Side-chain changes in a minibinder for a bacterial RNA-directed DNA polymerase

The starting design was a 63-residue helical minibinder, modeled with its first and third helices against a bacterial RNA-directed DNA polymerase, possibly a single domain of the enzyme.

Target sequence: MVIMQQPPEITVAYLFTEHLAKSPRLMEMILERGNMFKALARVRGNKGAPGIDKMTLEQLPGYLKRHWPKIREDLLNGRYKPSPVRRKEIPKPGGGVRLLGIPTVLDRLIQQAIGQVLQEIWDPDQRHI

Starting binder sequence: MSEEEKKLASLLKAAKDMFRGKLSPEASKKAFKELEKAADELSEAAKEFVYAFKIFKNLKEVL

In silico complex, binder last:
């Protein structure tokens, strides 16, 4: 493997533009079936509590079967907005609290899919976020 | 090198630093505002990137 120096900032701008020109729209890359399948598997493997809408990970696949065409359309047209997170305080042993924000499982899926594409753009040799 | 190209390079570096968690909360907020403003002036592709990154950034703020 050839060790490459990081490009100057100008070269990075050209590579970013070239990458976008070689592919469908960025959101189409994010919503591509294989990417979404990978994101769903990752979110389900991480588990976690439901967000403000109380939808569980077990309910998510059925919800997607009913609503994915509209969710996809909203994402492609810029209408999708994440729901508010559910706030939860976690006590610390020494006093005080840590504030935890719990997104909905749908929002976690979309954010995971976006992160996967951004990871490929900026650091293809690191597959974890 | 045009001023647009320099501006785009700076925006991409800031976005990468935000993605990697290298900025303080205050610096991230300022950088994102600059990213939004600049994207409106550049292209539809840049606007779409900012939209996607905004969705992603919301998750990062809770992790």
């Amino acid at each position: 493997m050839v060790i490459m120096q990081q490009p100057p900032e100008i070269t990075v701008a050209y590579l970013f533009t070239e990458h976008l020109a070689k592919s469908p729209r960025l959101m189409e890359m994010i919503l591509e079936r294989g990417n979404m399948f990978k994101a769903l598997a990752r979110v389900r493997g991480n588990k976690g509590a439901p967000g403000i809408d109380k939808m569980t990970l077990e309910q998510l696949p059925g919800y997607l079967k009913r609503h994915w065409p509209k969710i996809r359309e909203d994402l492609l047209n810029g209408r999708y907005k994440p729901s508010p997170v559910r706030r939860k305080e976690i006590p610390k042993p020494g006093g005080g609290v840590r504030l935890l924000g719990i997104p909905t499982v749908l929002d976690r899926l979309i954010q995971q899919a976006i992160g996967q594409v951004l990871q490929e753009i900026w650091d293809p040799d690191q597959r974890h976020i | 090198m045009s001023e647009e190209e320099k501006k785009l390079a700076s925006l991409l570096k800031a976005a990468k630093d935000m993605f990697r968690g290298k900025l303080s909360p205050e610096a991230s907020k300022k950088a994102f505002k600059e990213l939004e403003k600049a994207a409106d002036e550049l292209s539809e592709a840049a606007k779409e990137f900012v939209y996607a990154f905004k969705i992603f950034k919301n998750l990062k703020e809770v992790l």

From the binder's first helix, A15, K16 and F19 gathered around target W122. Along the third, F49, A52, F53, I55 and F56 covered a largely hydrophobic surface that included target F16, L26, I114 and L118. Binder E48 formed a salt bridge with target R25, while L59 and V62 reached target Q111 and V85.

All structures were computed, and every ranking is a prediction of binding drawn from a modeled interface, not a measurement. Each variant was compared with the parent, the best design up to that point. Mutations always refer to the binder.

1. F56Y with L63Q ranked higher than the starting design. In the third helix, Y56 kept the phenylalanine's contacts with target I114, G115 and L118 and added Q111. The terminal leucine had made no lasting contact, whereas Q63 lay against target P103 and hydrogen-bonded to Q111. Polar groups plausibly suited this polar edge of the site, although neither mutation could be credited alone. Both were carried forward.

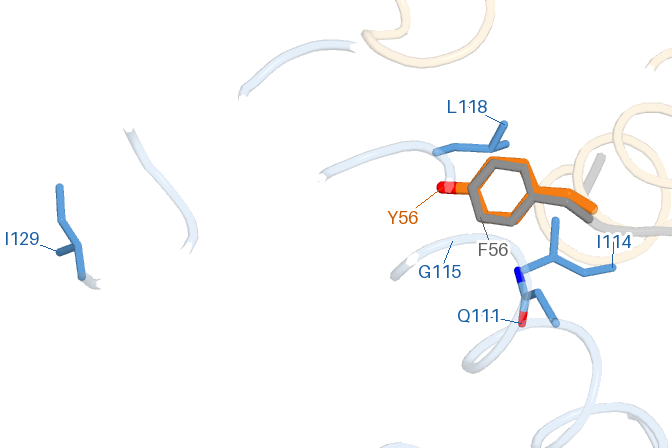
F56Y beside target Q111, I114, G115 and L118, with the old side chain gray, the new one orange and target residues blue. In every panel, a dashed line is a polar contact in that particular model; the description keeps to bonds found in a majority of the models.

2. The variant carrying F19Y and Y51L ranked far lower, and the parent was kept. Y19 gained a hydrogen bond to target D123 but lost contact with Q119. Leucine at 51 still touched target G78, yet gave up M27 and the tyrosine's hydrogen bond to the Y80 backbone, which its side chain could not make. Binder L59 also left target P103. The new bond apparently did not offset these losses.

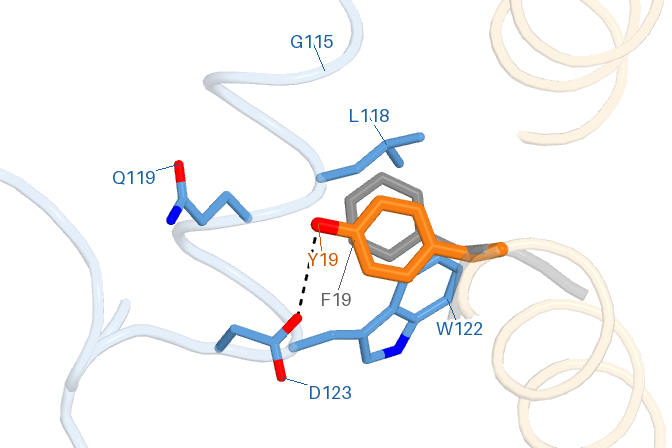
F19Y with target L118, Q119, W122 and D123.

3. Combining A52I with the reversion Y56F lowered the ranking. Alanine 52 had touched only target I114, and isoleucine reached L26, M27 and I30 as well. F56 met the same target residues as Y56. The added contacts brought no net benefit, perhaps because a branched side chain crowded the helix against the target, or because the lost hydroxyl mattered.

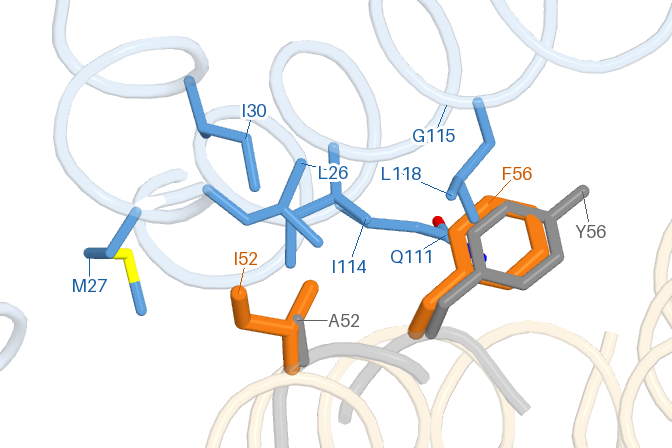
A52I and Y56F among target L26, M27, I30, Q111, I114 and L118.

4. L8Y and K16Y, both in the first helix, also ranked below the parent. Y8 rested on target F16, which the leucine had only grazed, and Y16 added target V12 to the lysine's contact with W122. The contacts did not explain the decline.

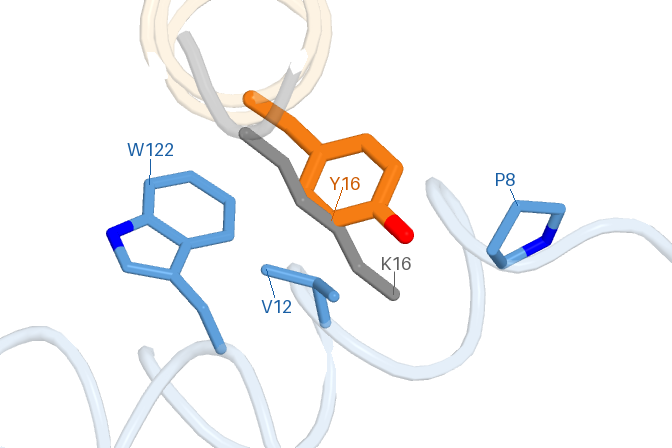
K16Y near target P8, V12 and W122.

5. With E4K and V62M, the variant ranked higher and became the parent. Position 4 had no persistent target contact with either charge. Near the end of the third helix, M62 retained the valine's packing on target V85 and gained a backbone hydrogen bond with R87. Methionine is longer and generally suits helices better than valine, so it may have settled this end against the target. A charge effect from K4 remained possible.

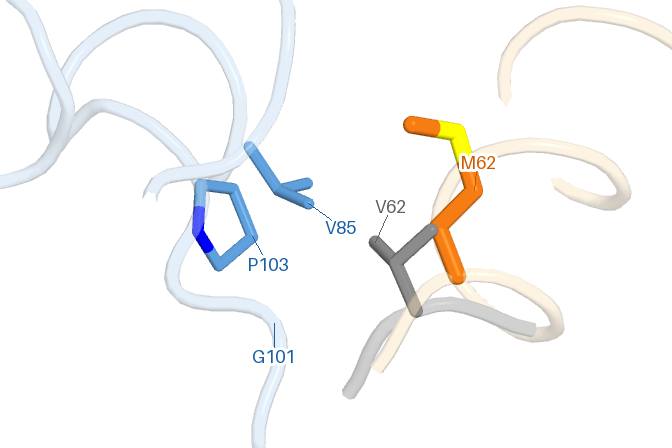
V62M alongside target V85, G101 and P103.

6. K16R with F49Y fell far below the new parent. Arginine lay on target W122, as lysine had. Y49 kept target F16, L26 and W122, added L118 and hydrogen-bonded to W122, while binder M1 picked up target I10. These gains concealed some cost, possibly that of placing a hydroxyl among hydrophobic side chains, where it would have to shed its water.

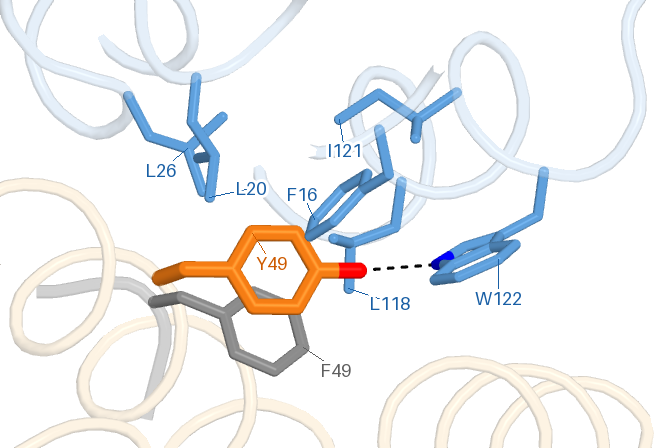
F49Y amid target F16, L26, L118 and W122.

7. Pairing S43G with F49Y likewise ranked far lower. Loop position 43 stayed clear of the target, although glycine could have loosened the loop. Of the phenylalanine's three partners, Y49 retained only target L26. Binder F53 also lost target W122, and Y56 lost L118, suggesting a disturbance across the hydrophobic center.

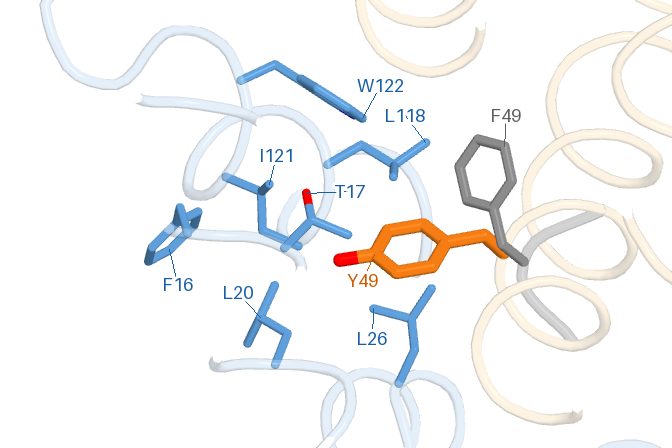
F49Y with target F16, L26, I121 and W122.

8. A far lower ranking followed F49Y with L59I. Here Y49 touched target F16 and L26 but exchanged W122 for I121. I59 preserved the leucine's contacts with target P82, P103, D107 and Q111, and binder Q63 gained a main-chain hydrogen bond with target G101. Three steep declines with different companions implicated Y49. Its hydroxyl seemed poorly suited to this nonpolar patch, whether or not it found a partner.

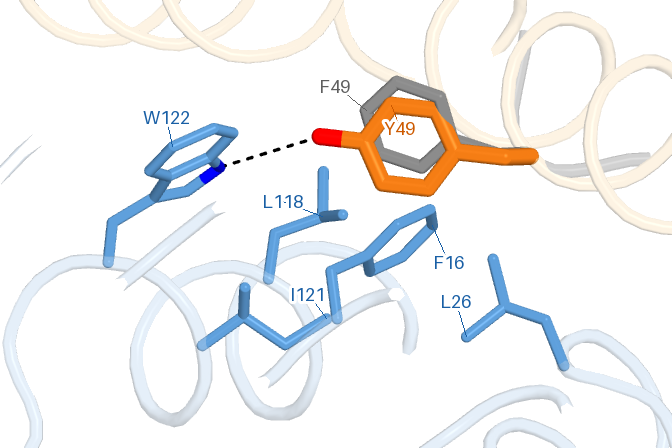
F49Y surrounded by target F16, L26, L118, I121 and W122.

9. M18V with F53L ranked lower. Neither residue at 18 engaged the target. F53 had packed against target L118 and W122, but leucine merely brushed L118. The smaller side chain probably left this surface underfilled, although valine might also have weakened the first helix.

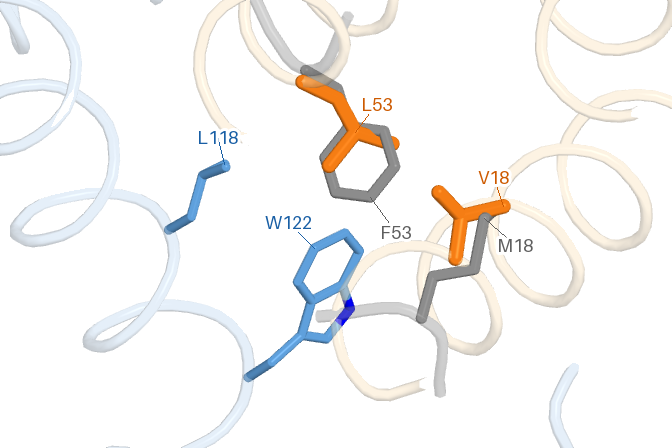
F53L and M18V, shown with target L118 and W122.

10. K16I and K60F together ranked far lower. I16 touched target V12 as well as W122. K60 had scarcely reached target Q111, whereas F60 packed on K81 and P82, and the binder shifted position. Although binder I55 gained a backbone hydrogen bond with target Q111, Y56 lost target L118 and L59 lost P82 and D107. The new hydrophobic contacts may have come at the expense of the third helix's seating.

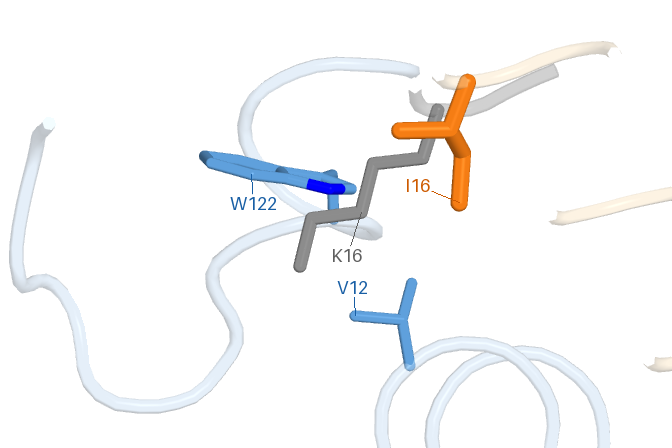
K16I next to target V12 and W122.

11. The L8V and I55M variant placed lower than the parent. V8 met target V12 and F16, where leucine had no stable contact. M55 kept target Y80, P82 and I114 and added L75. Again the contacts offered no clear explanation, though flexible methionine may have paid more than isoleucine to adopt a fixed shape.

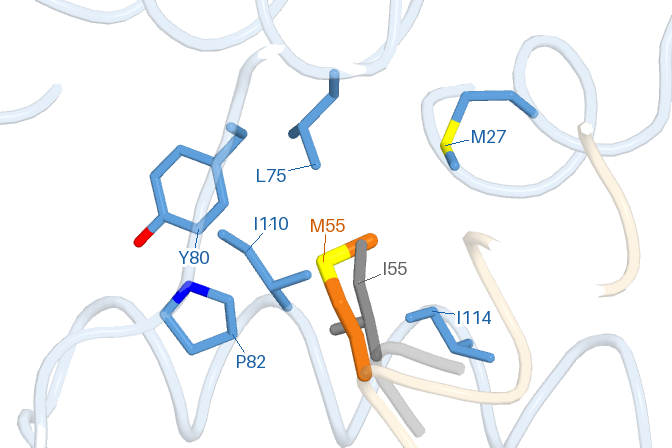
I55M among target L75, Y80, P82 and I114.

12. K16R with the reversion M62V ranked lower. The contact between position 16 and target W122 persisted. Valine still touched target V85, but the backbone hydrogen bond with R87 disappeared. This mirrored variant 5 and supported a role for methionine, without excluding a penalty from arginine.

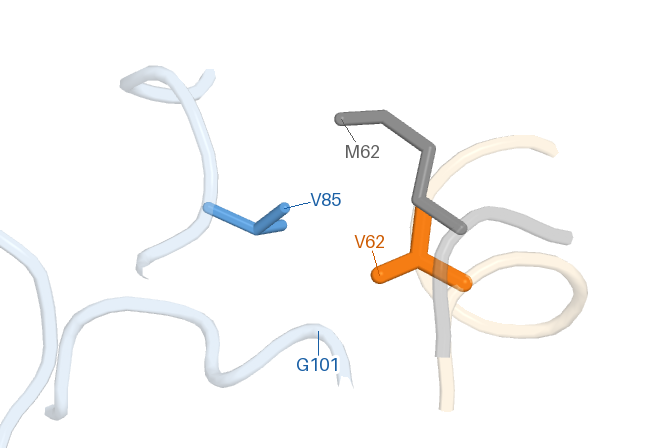
M62V beside target V85 and G101.

13. When K16R was joined by L59A, the variant ranked far lower. R16 again lay on target W122. Alanine kept only target Q111, abandoning P82, P103 and D107. The binder also lost the Y56 contact with target Q111 and the hydrogen bonds from M62 to R87 and Q63 to Q111. Since K16R had accompanied a smaller decline in variant 12, the likeliest reading was that L59 anchored this end of the binder.

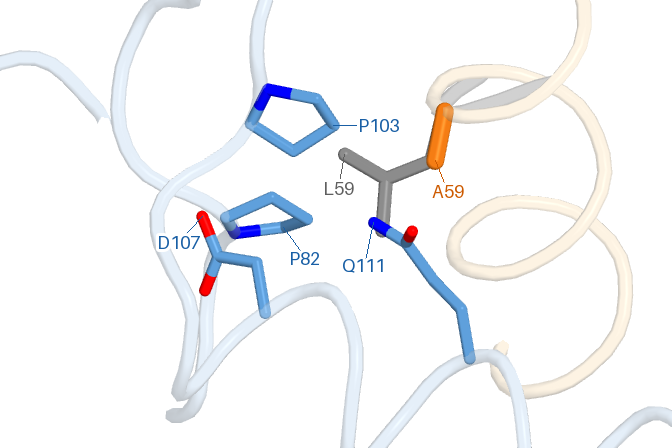
L59A with target P82, P103, D107 and Q111.

14. F19Y with M62H ranked below the parent. Y19 again traded packing on target Q119 for a hydrogen bond to D123. Histidine, like valine, touched target V85 without the R87 bond, and binder L8 gained target A13. The decline was milder than in variant 2, hinting that Y51L had contributed there, although the parents differed.

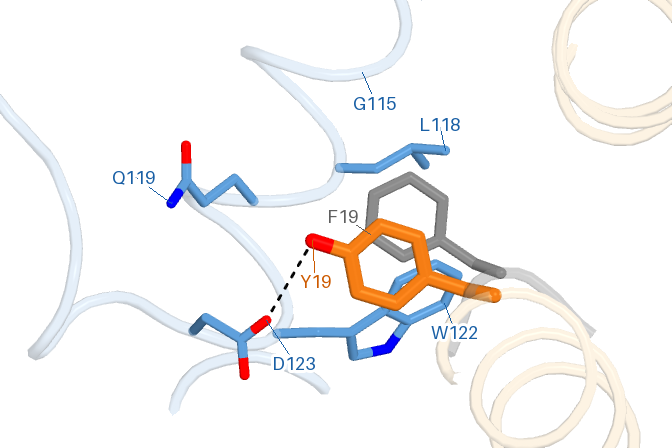
F19Y near target L118, Q119, W122 and D123.

15. F53L and L59Y gave a far lower ranking. L53 once more made only a glancing contact with target L118. Y59 kept target P103 and Q111 and reached R108, but lost P82 and D107. Binder M62 lost its bond to target R87, and Q63 lost both P103 and its bond to Q111. The drop exceeded that of variant 9, suggesting that the bulky ring displaced the binder's tail.

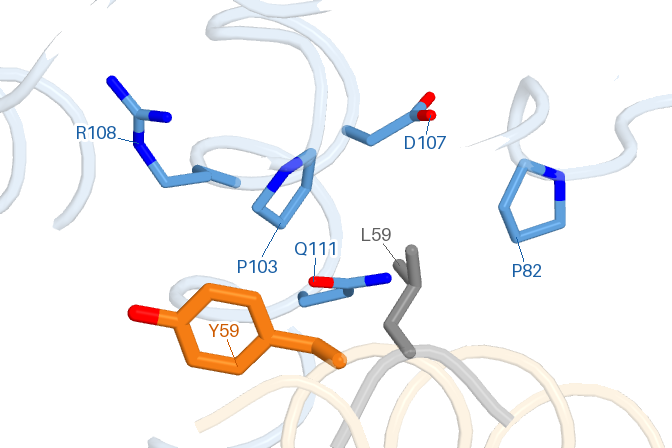
L59Y among target P82, P103, D107, R108 and Q111.

16. L12V with K16E ranked lower. Binder V12 still touched target F16, binder E16 still touched target W122, and binder L8 gained target T17. The contacts left the result unexplained. Valine's poorer helix propensity or a negative charge against the tryptophan ring could have contributed.

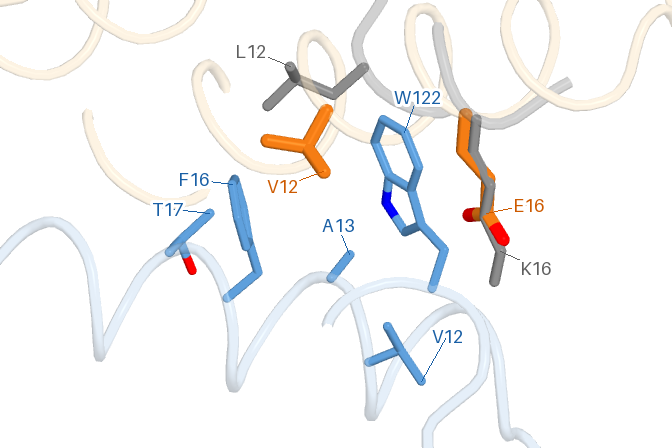
L12V and K16E facing target V12, A13, F16 and W122.

The best design was variant 5, which carried E4K, F56Y, V62M and L63Q. It ranked far higher than the start, and its interface was predicted with confidence.

Final binder sequence: MSEKEKKLASLLKAAKDMFRGKLSPEASKKAFKELEKAADELSEAAKEFVYAFKIYKNLKEMQ

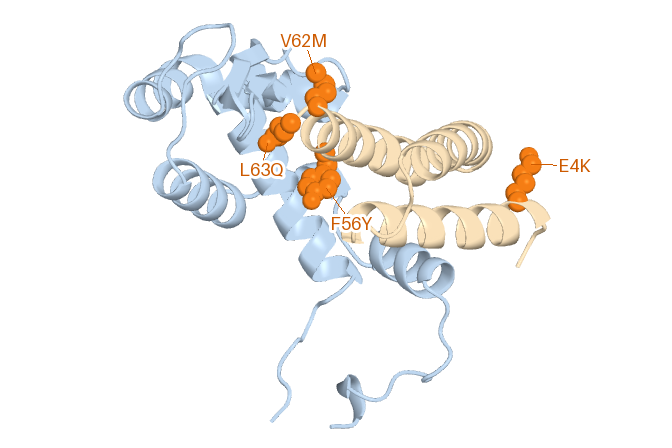
The final complex, with the target pale blue, the binder pale orange and side chains that differ from the start as orange spheres.

The predictions favored a hydrophobic center with polar contacts at its edges. Binder F19, F49 and F53 supplied nonpolar rings around target W122, supported by L12, A15 and K16 on the first helix. Small A52 and branched I55 were preferred along the third, and a medium-sized leucine at 59 fitted between target P82 and P103. At the edges, binder E48 and R20 formed salt bridges with target R25 and D123, respectively, and Y51 bonded to the target's Y80 backbone. The favored C-terminal arrangement placed binder Y56 and Q63 at target Q111, with M62 on target V85.

The models argued most consistently against a hydroxyl at 49. They also disfavored variants that shrank 51 or 53, changed L59, added a hydroxyl at 19, put a ring at 60 or replaced K16. Because mutations came in pairs, these preferences remained inferences. Extra contacts alone were a poor guide, and the higher-ranking variants kept the center intact while extending the interface at the binder's C-terminal end.